Shaping a helical minibinder against TraW

The target is the conjugal transfer protein TraW from Candidatus Paracaedibacteraceae, possibly a single domain of it: MLEVIEKKLGHLSELGQLESHQQIVQDQMKHKALNPVAVKGISRATTSTTRFYDPSIKVPYDLKDHEGRIFQQAGTVINPLKTHALTKPLLFINGEDPEQVAWALSQHTRNPRAKLILVQGSPFKLAQENDFAVFFDQGGKLVKKLGITEVPTLVTQNDDKLQIDTLALEQEANHD

The starting design is a minibinder of 77 residues: GKEEQKKVLKLMFKYAKPLVKVFKKLGSKEELLEAKDFVRNQFDDYGEIMGVIDGDFDPDVFNDMYDKLEDYFDEVN

Here is the predicted structure of the unmutated complex.
Amino acid sequence: MLEVIEKKLGHLSELGQLESHQQIVQDQMKHKALNPVAVKGISRATTSTTRFYDPSIKVPYDLKDHEGRIFQQAGTVINPLKTHALTKPLLFINGEDPEQVAWALSQHTRNPRAKLILVQGSPFKLAQENDFAVFFDQGGKLVKKLGITEVPTLVTQNDDKLQIDTLALEQEANHD
Amino acid sequence: GKEEQKKVLKLMFKYAKPLVKVFKKLGSKEELLEAKDFVRNQFDDYGEIMGVIDGDFDPDVFNDMYDKLEDYFDEVN
């Protein structure tokens, strides 16, 4: 009786260890799949700066409808901010830097509309931990468009332009 | 233009497929749905942000790729 019981407990223990190992492997595979390639050429800011970005374009050639009538002339300047407001501040960070994460979470607490945008780290993990959506700038298309090379960076709208504020978190601490 | 926008959307789709496949194979049904929703949020955010910051953004190209994403999700259960 006792020997049979001991064998059953040992078998159940081995099954539990195998199940735990399978879960660890599955979690590692999910984690690997959830880590986008880090955006190249982005560093942590050492100096706080502010600049403005004009998202306007010049139409490169006449745009015609299906009847050949021009509805937008070449050389016309189109500013997308004239038709769509940036209602959500954009918070560009390195998600593997705890100081930048803490800064972005503090900004999101002040304004829950703010959009967290990673250039490095796991957006899925941060979204789960904080129960809100986190975006990743795949291939650095947003930072390239906006000329962002250092993070953390805040993007907001100022009239008909974007305001781009790069923040040196360590520099602020050194002033005390 | 349209070709540059298609490249970015294809890149986003290229990263979405492995994520969804891993959760289909190794995750629960709930985790697969979370992964699909995460990818949808990535596309939604791209469209919203680029629609504001890029005067060249073509919503028809974006919507076509979004439809392809949803078709893919319907085939993965």

The binder meets the site mainly through its first two helices. Helix 1 runs past target K30, A33, L34, Q138 and K141. Helix 2 crosses a hydrophobic surface formed by target F124, F135, L90 and L142, with the lysines K88, K115 and K145 at its margins.

All structures here are models, and every gain, loss or tie in binding is computed rather than measured. Each swap changes a binder residue, and each variant is built on and compared with the incumbent, the best design so far.

The first variant is F38M, in helix 2, where the phenylalanine rests against target P123 and F124. Predicted affinity decreases sharply, and the starting design remains the incumbent. Methionine keeps F124 but loses P123. A flexible chain, though hydrophobic, probably cannot reproduce the close fit of a flat ring.

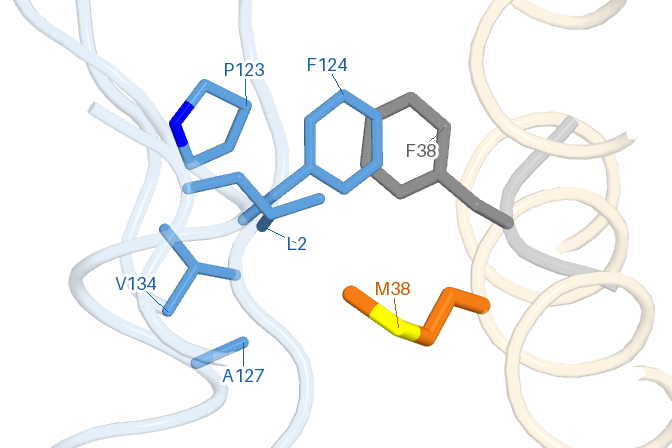
F38M beside target P123, F124, A127 and V134, with the old side chain in gray, the new one in orange and target residues in blue. Here and below, any dashes link polar atoms that lie close in one sampled model; the discussion ignores those that don't recur across predictions.

Q5D replaces a helix 1 glutamine that has no steady contact with the target. Predicted affinity increases, and this variant becomes the incumbent. The aspartate only grazes target K141, while neighboring binder E4 comes into contact with that lysine. The likely benefit is electrostatic, since opposite charges attract even without tight packing.

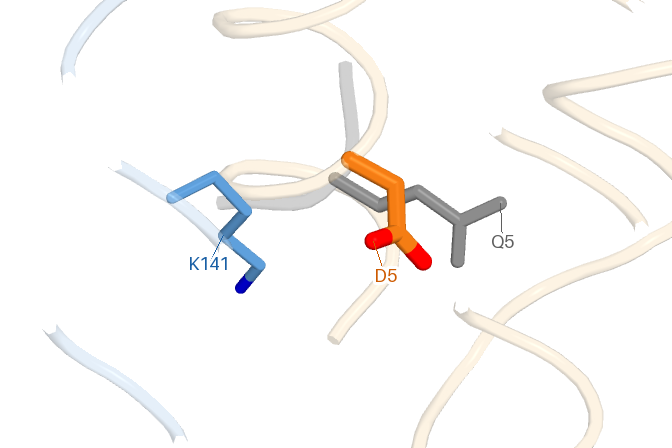
Q5D with target K141.

In helix 2, E34 lies against target F124 and hydrogen-bonds to Q128. With E34F, predicted affinity is essentially unchanged, and the swap is not kept. The ring touches target F124, A127 and Q128, but the hydrogen bond is gone, and helix 1 loses contacts with target L34 and P36. Gains and losses appear to cancel.

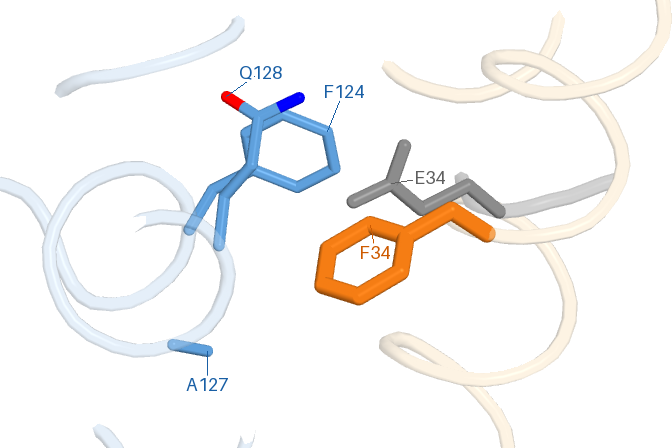
E34F near target F124, A127 and Q128.

The next variant pairs E34M with V52A, removing that same glutamate and a helix 2 valine that touches target H84, A85 and L86. Predicted affinity holds level, so the incumbent stays. M34 finds no steady partner, and A52 reaches only L86. Neither original side chain seems essential, although a double swap can hide opposing effects.

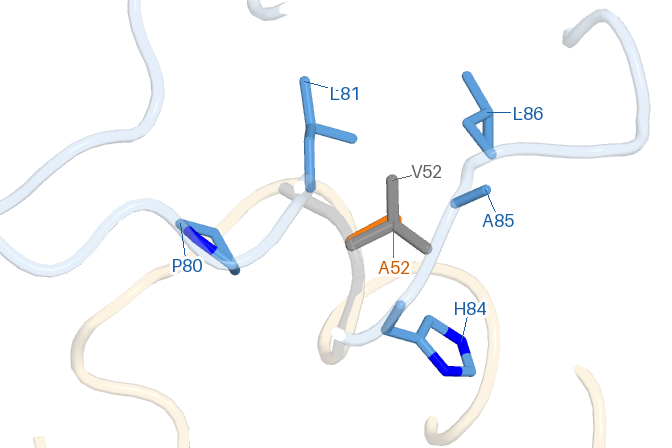
V52A beside target H84, A85 and L86.

A35S adds a hydroxyl to a helix 2 alanine that only brushes target F124. There is no appreciable change in predicted affinity, and alanine is retained. Serine is just as distant a neighbor of F124, so the position probably contributes little with either small residue.

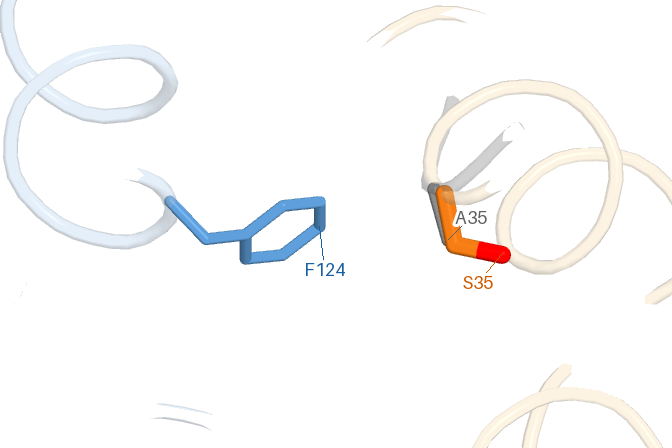
A35S with target F124.

P18L replaces a proline within helix 1 that makes glancing contact with target A33. Predicted affinity increases, giving a new incumbent that carries both Q5D and P18L. Leucine settles against target K32 and A33, although binder E4 loses touch with target K141 and binder L19 with target L34. The larger nonpolar side chain plausibly covers this target helix better. Leucine also restores the backbone NH that proline lacks, which may steady the binder's own helix.

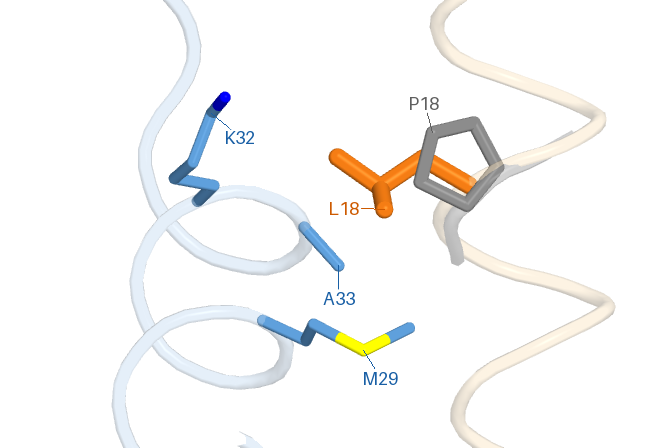
P18L near target M29, K32 and A33.

One turn along, V22 contacts target M29, K30 and A33. The swap V22Q leaves predicted affinity about where it was and is set aside. Glutamine retains only K30, and binder Y15 and L18 slip away from target Q138 and K32, respectively. The thinner contacts do not explain the tie.

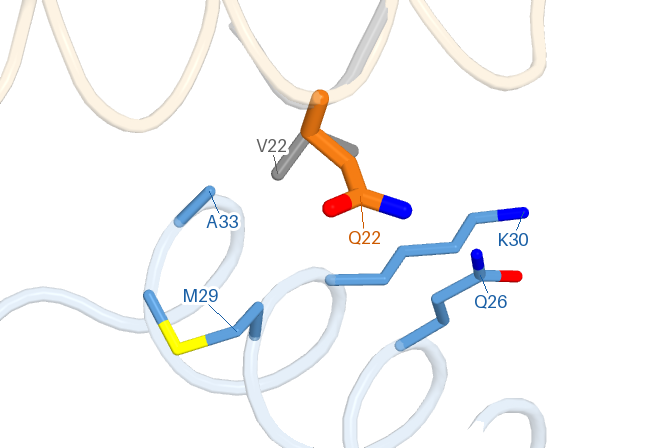
V22Q beside target M29, K30 and A33.

I53V trims a methylene from the end of helix 2, where isoleucine touches target K145, L146 and L162. Predicted affinity is maintained, and the incumbent stands. Valine reaches only L162, while binder E4 forms a salt bridge with target K141. A slightly smaller branched hydrophobe seems adequate here.

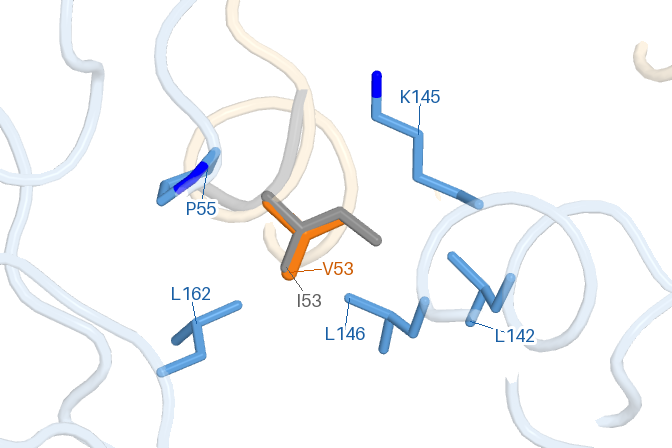
I53V among target K145, L146 and L162.

D45, in the middle of helix 2, lies against target F135 and forms a salt bridge with K115. When D45F is introduced, predicted affinity stays much the same, and the swap is not adopted. The ring spreads across target L90, K115, I117, F135 and L142. However, the salt bridge disappears, and binder Y46, E48 and V52 each lose some packing. The added hydrophobic burial probably just pays for what it displaces.

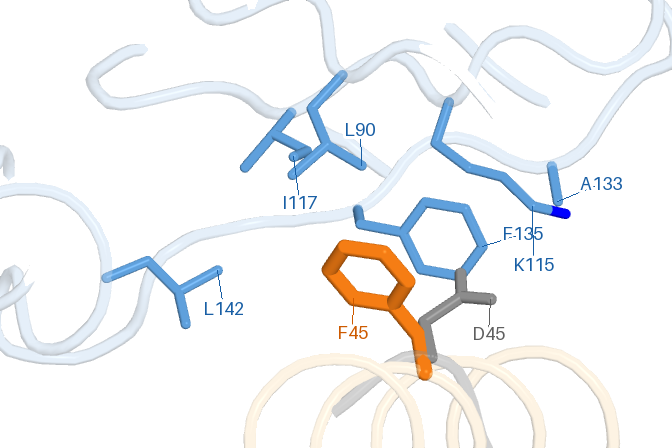
D45F among target L90, K115, I117, F135 and L142.

M50W puts an indole in place of a helix 2 methionine that rests on target K141 and L142. Predicted affinity decreases, and methionine stays. Tryptophan keeps both partners and adds K145, while binder D56 loses contact with target I57. The rigid bulk may shift the end of the helix, but the contacts alone give no clear cause.

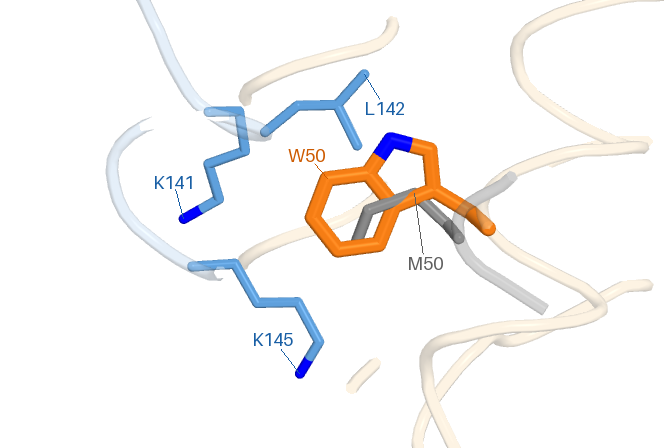
M50W near target K141, L142 and K145.

I49N and M50L come together, altering that methionine and the adjacent isoleucine, which sits against target L90 and L142. The result is a decrease in predicted affinity, and both swaps are dropped. Each new residue keeps the old partners, and N49 adds a hydrogen bond to target K115. Binder E48 moves its salt bridge from target K88 to K115, and binder Y46 leaves target F135. Placing a polar amide between leucines is a plausible cost, though it cannot be separated from the effect of M50L.

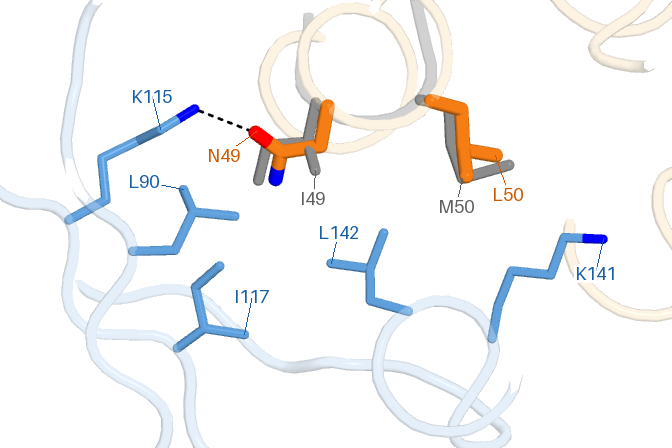
I49N and M50L with target L90, K115, K141 and L142.

V52Y enlarges the valine, which in this incumbent touches target L81, H84, A85 and L86. Predicted affinity shows no real difference, and the variant is not carried forward. Tyrosine keeps H84, A85 and L86 but not L81. The position evidently has room for a ring without profiting from it.

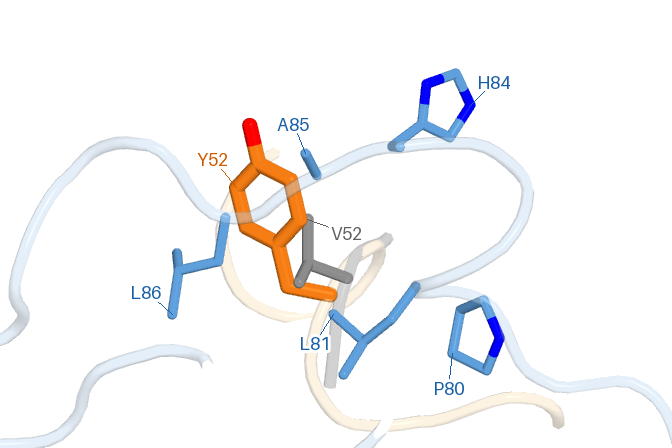
V52Y beside target L81, H84, A85 and L86.

F38W offers a larger aromatic at the position facing target P123 and F124. Predicted affinity decreases, so phenylalanine is retained. Tryptophan keeps both contacts and hydrogen-bonds to the backbone of target V134, yet binder E48 and D56 lose their packing with target K88 and I57. Accommodating the wider ring may unsettle helix 2, which suggests that shape matters here as well as aromaticity.

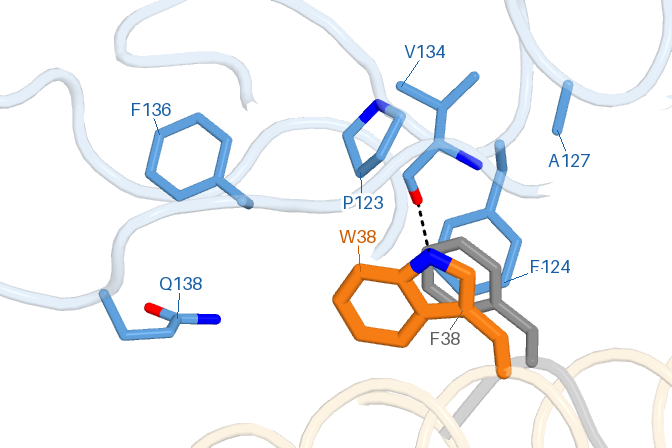
F38W near target P123, F124 and V134.

In the loop after helix 2, D54 forms a salt bridge with target K145. Lengthening it by D54E has no clear effect on predicted affinity, and the incumbent is unchanged. Glutamate still lies along K145 but pairs its charge with target K141. One lysine seems to serve about as well as the other.

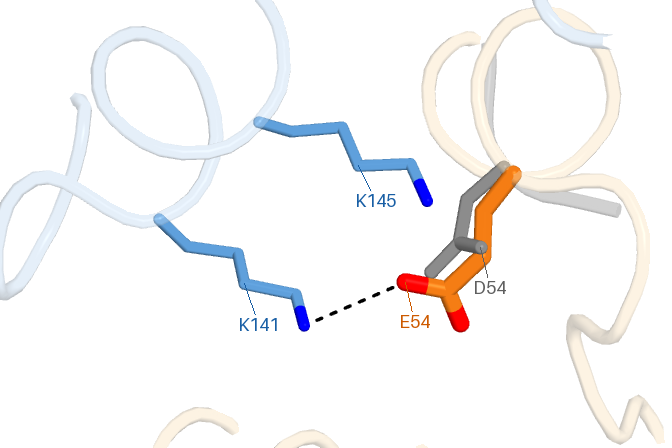
D54E with target K141 and K145.

The next variant combines E4I and E34P. Binder E4 just reaches target K141, while E34 contacts F124 and hydrogen-bonds to Q128. Predicted affinity decreases, and neither swap is kept. I4 leans on K141 but offers no opposing charge, and P34 hardly meets F124. Because position 34 tolerated phenylalanine and, in a double swap, methionine, proline's strain on the helix is a reasonable suspect. The lost charge at position 4 could equally contribute.

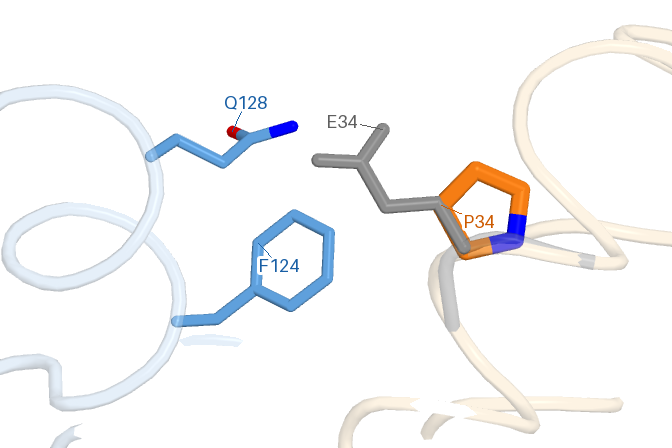
E34P near target F124 and Q128.

F38R brings a positive charge to the phenylalanine's place against target P123 and F124. A large decrease in predicted affinity follows, and the incumbent holds. Like methionine, arginine touches F124 alone. Binder E34 also loses its hydrogen bond to target Q128, and binder E48 its salt bridge to target K88. A long, charged side chain is probably a poor match for this nonpolar patch.

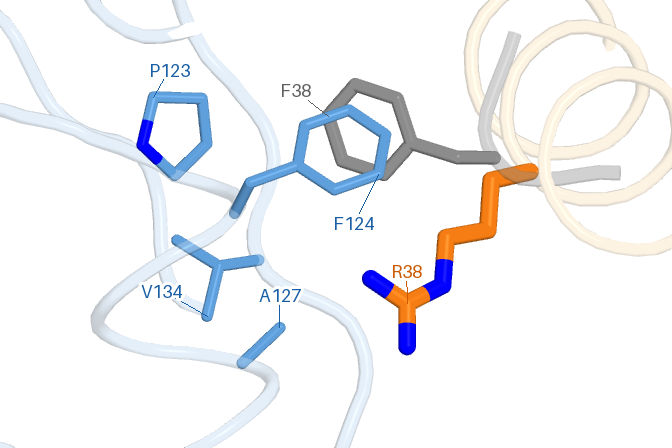
F38R beside target P123, F124, A127 and V134.

E4D and V22A shorten two helix 1 residues, the glutamate at the edge of target K141 and the valine against M29, K30 and A33. Predicted affinity is comparable to the incumbent's, and the pair is not taken up. D4 forms a salt bridge with K141, while A22 keeps only M29. The effects may offset each other, or both may be small, as the earlier tolerance of V22Q would suggest.

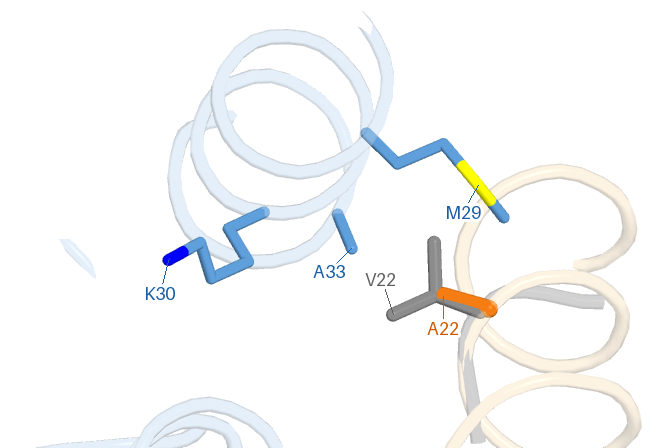
V22A near target M29, K30 and A33.

Y15Q and V52S change one residue in each of the two helices. Y15 touches target P36 and Q138 and hydrogen-bonds to the backbone of A33, while V52 lies against target L81, H84, A85 and L86. Predicted affinity increases, and this variant becomes the incumbent. Q15 preserves the tyrosine's contacts and adds a hydrogen bond to the backbone of target K32. S52 stays against L86 and hydrogen-bonds to the backbone of H84 and A85. Binder E4 also gains a salt bridge with target K141. Both new side chains plausibly help by satisfying exposed backbone groups, but neither was tried alone, so the credit belongs to the pair.

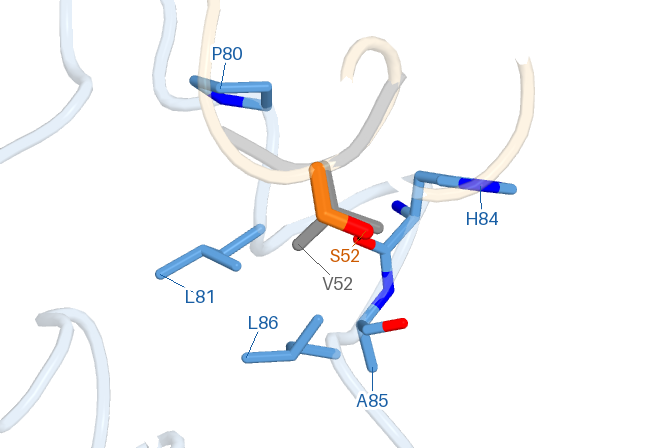
V52S beside target L81, H84, A85 and L86.

The best design overall carries Q5D, Y15Q, P18L and V52S. Its predicted affinity is far higher than that of the start, and its interface is modelled with confidence. Its sequence is: GKEEDKKVLKLMFKQAKLLVKVFKKLGSKEELLEAKDFVRNQFDDYGEIMGSIDGDFDPDVFNDMYDKLEDYFDEVN

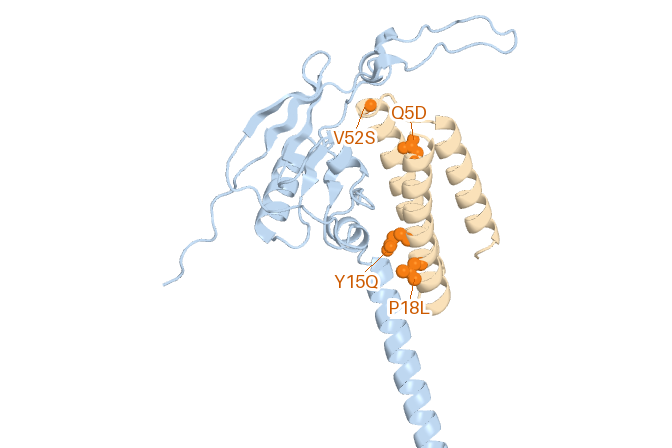
The final complex, with the target in pale blue, the binder in pale orange and the side chains that differ from the start as orange spheres.

The predictions favor a binder that anchors helix 2 with phenylalanine at position 38, against target P123 and F124. Methionine and arginine are very costly there, and even tryptophan falls short. They also favor keeping binder I49 and M50 over target L142, with a branched hydrophobe at 53 beside target L162. Binder Q42 hydrogen-bonds to the backbone of target V134 and F136 in both the starting and final models, although its importance is untested.

Around this core, the models favor acidic residues facing the target's lysines: binder E4 and D5 at K141, D45 at K115, E48 at K88 and D54 at K145, though phenylalanine does about as well at 45. They prefer leucine to proline at 18, and glutamine at 15 together with serine at 52, both bonding to target backbone. Positions 22, 34 and 35 accept some variety without gain. The changes to avoid are replacement of F38, tryptophan at 50, and the combinations I49N with M50L and E4I with E34P. Extra contacts alone do not reliably raise predicted affinity on this target, where a larger side chain often loosens its neighbors' hold.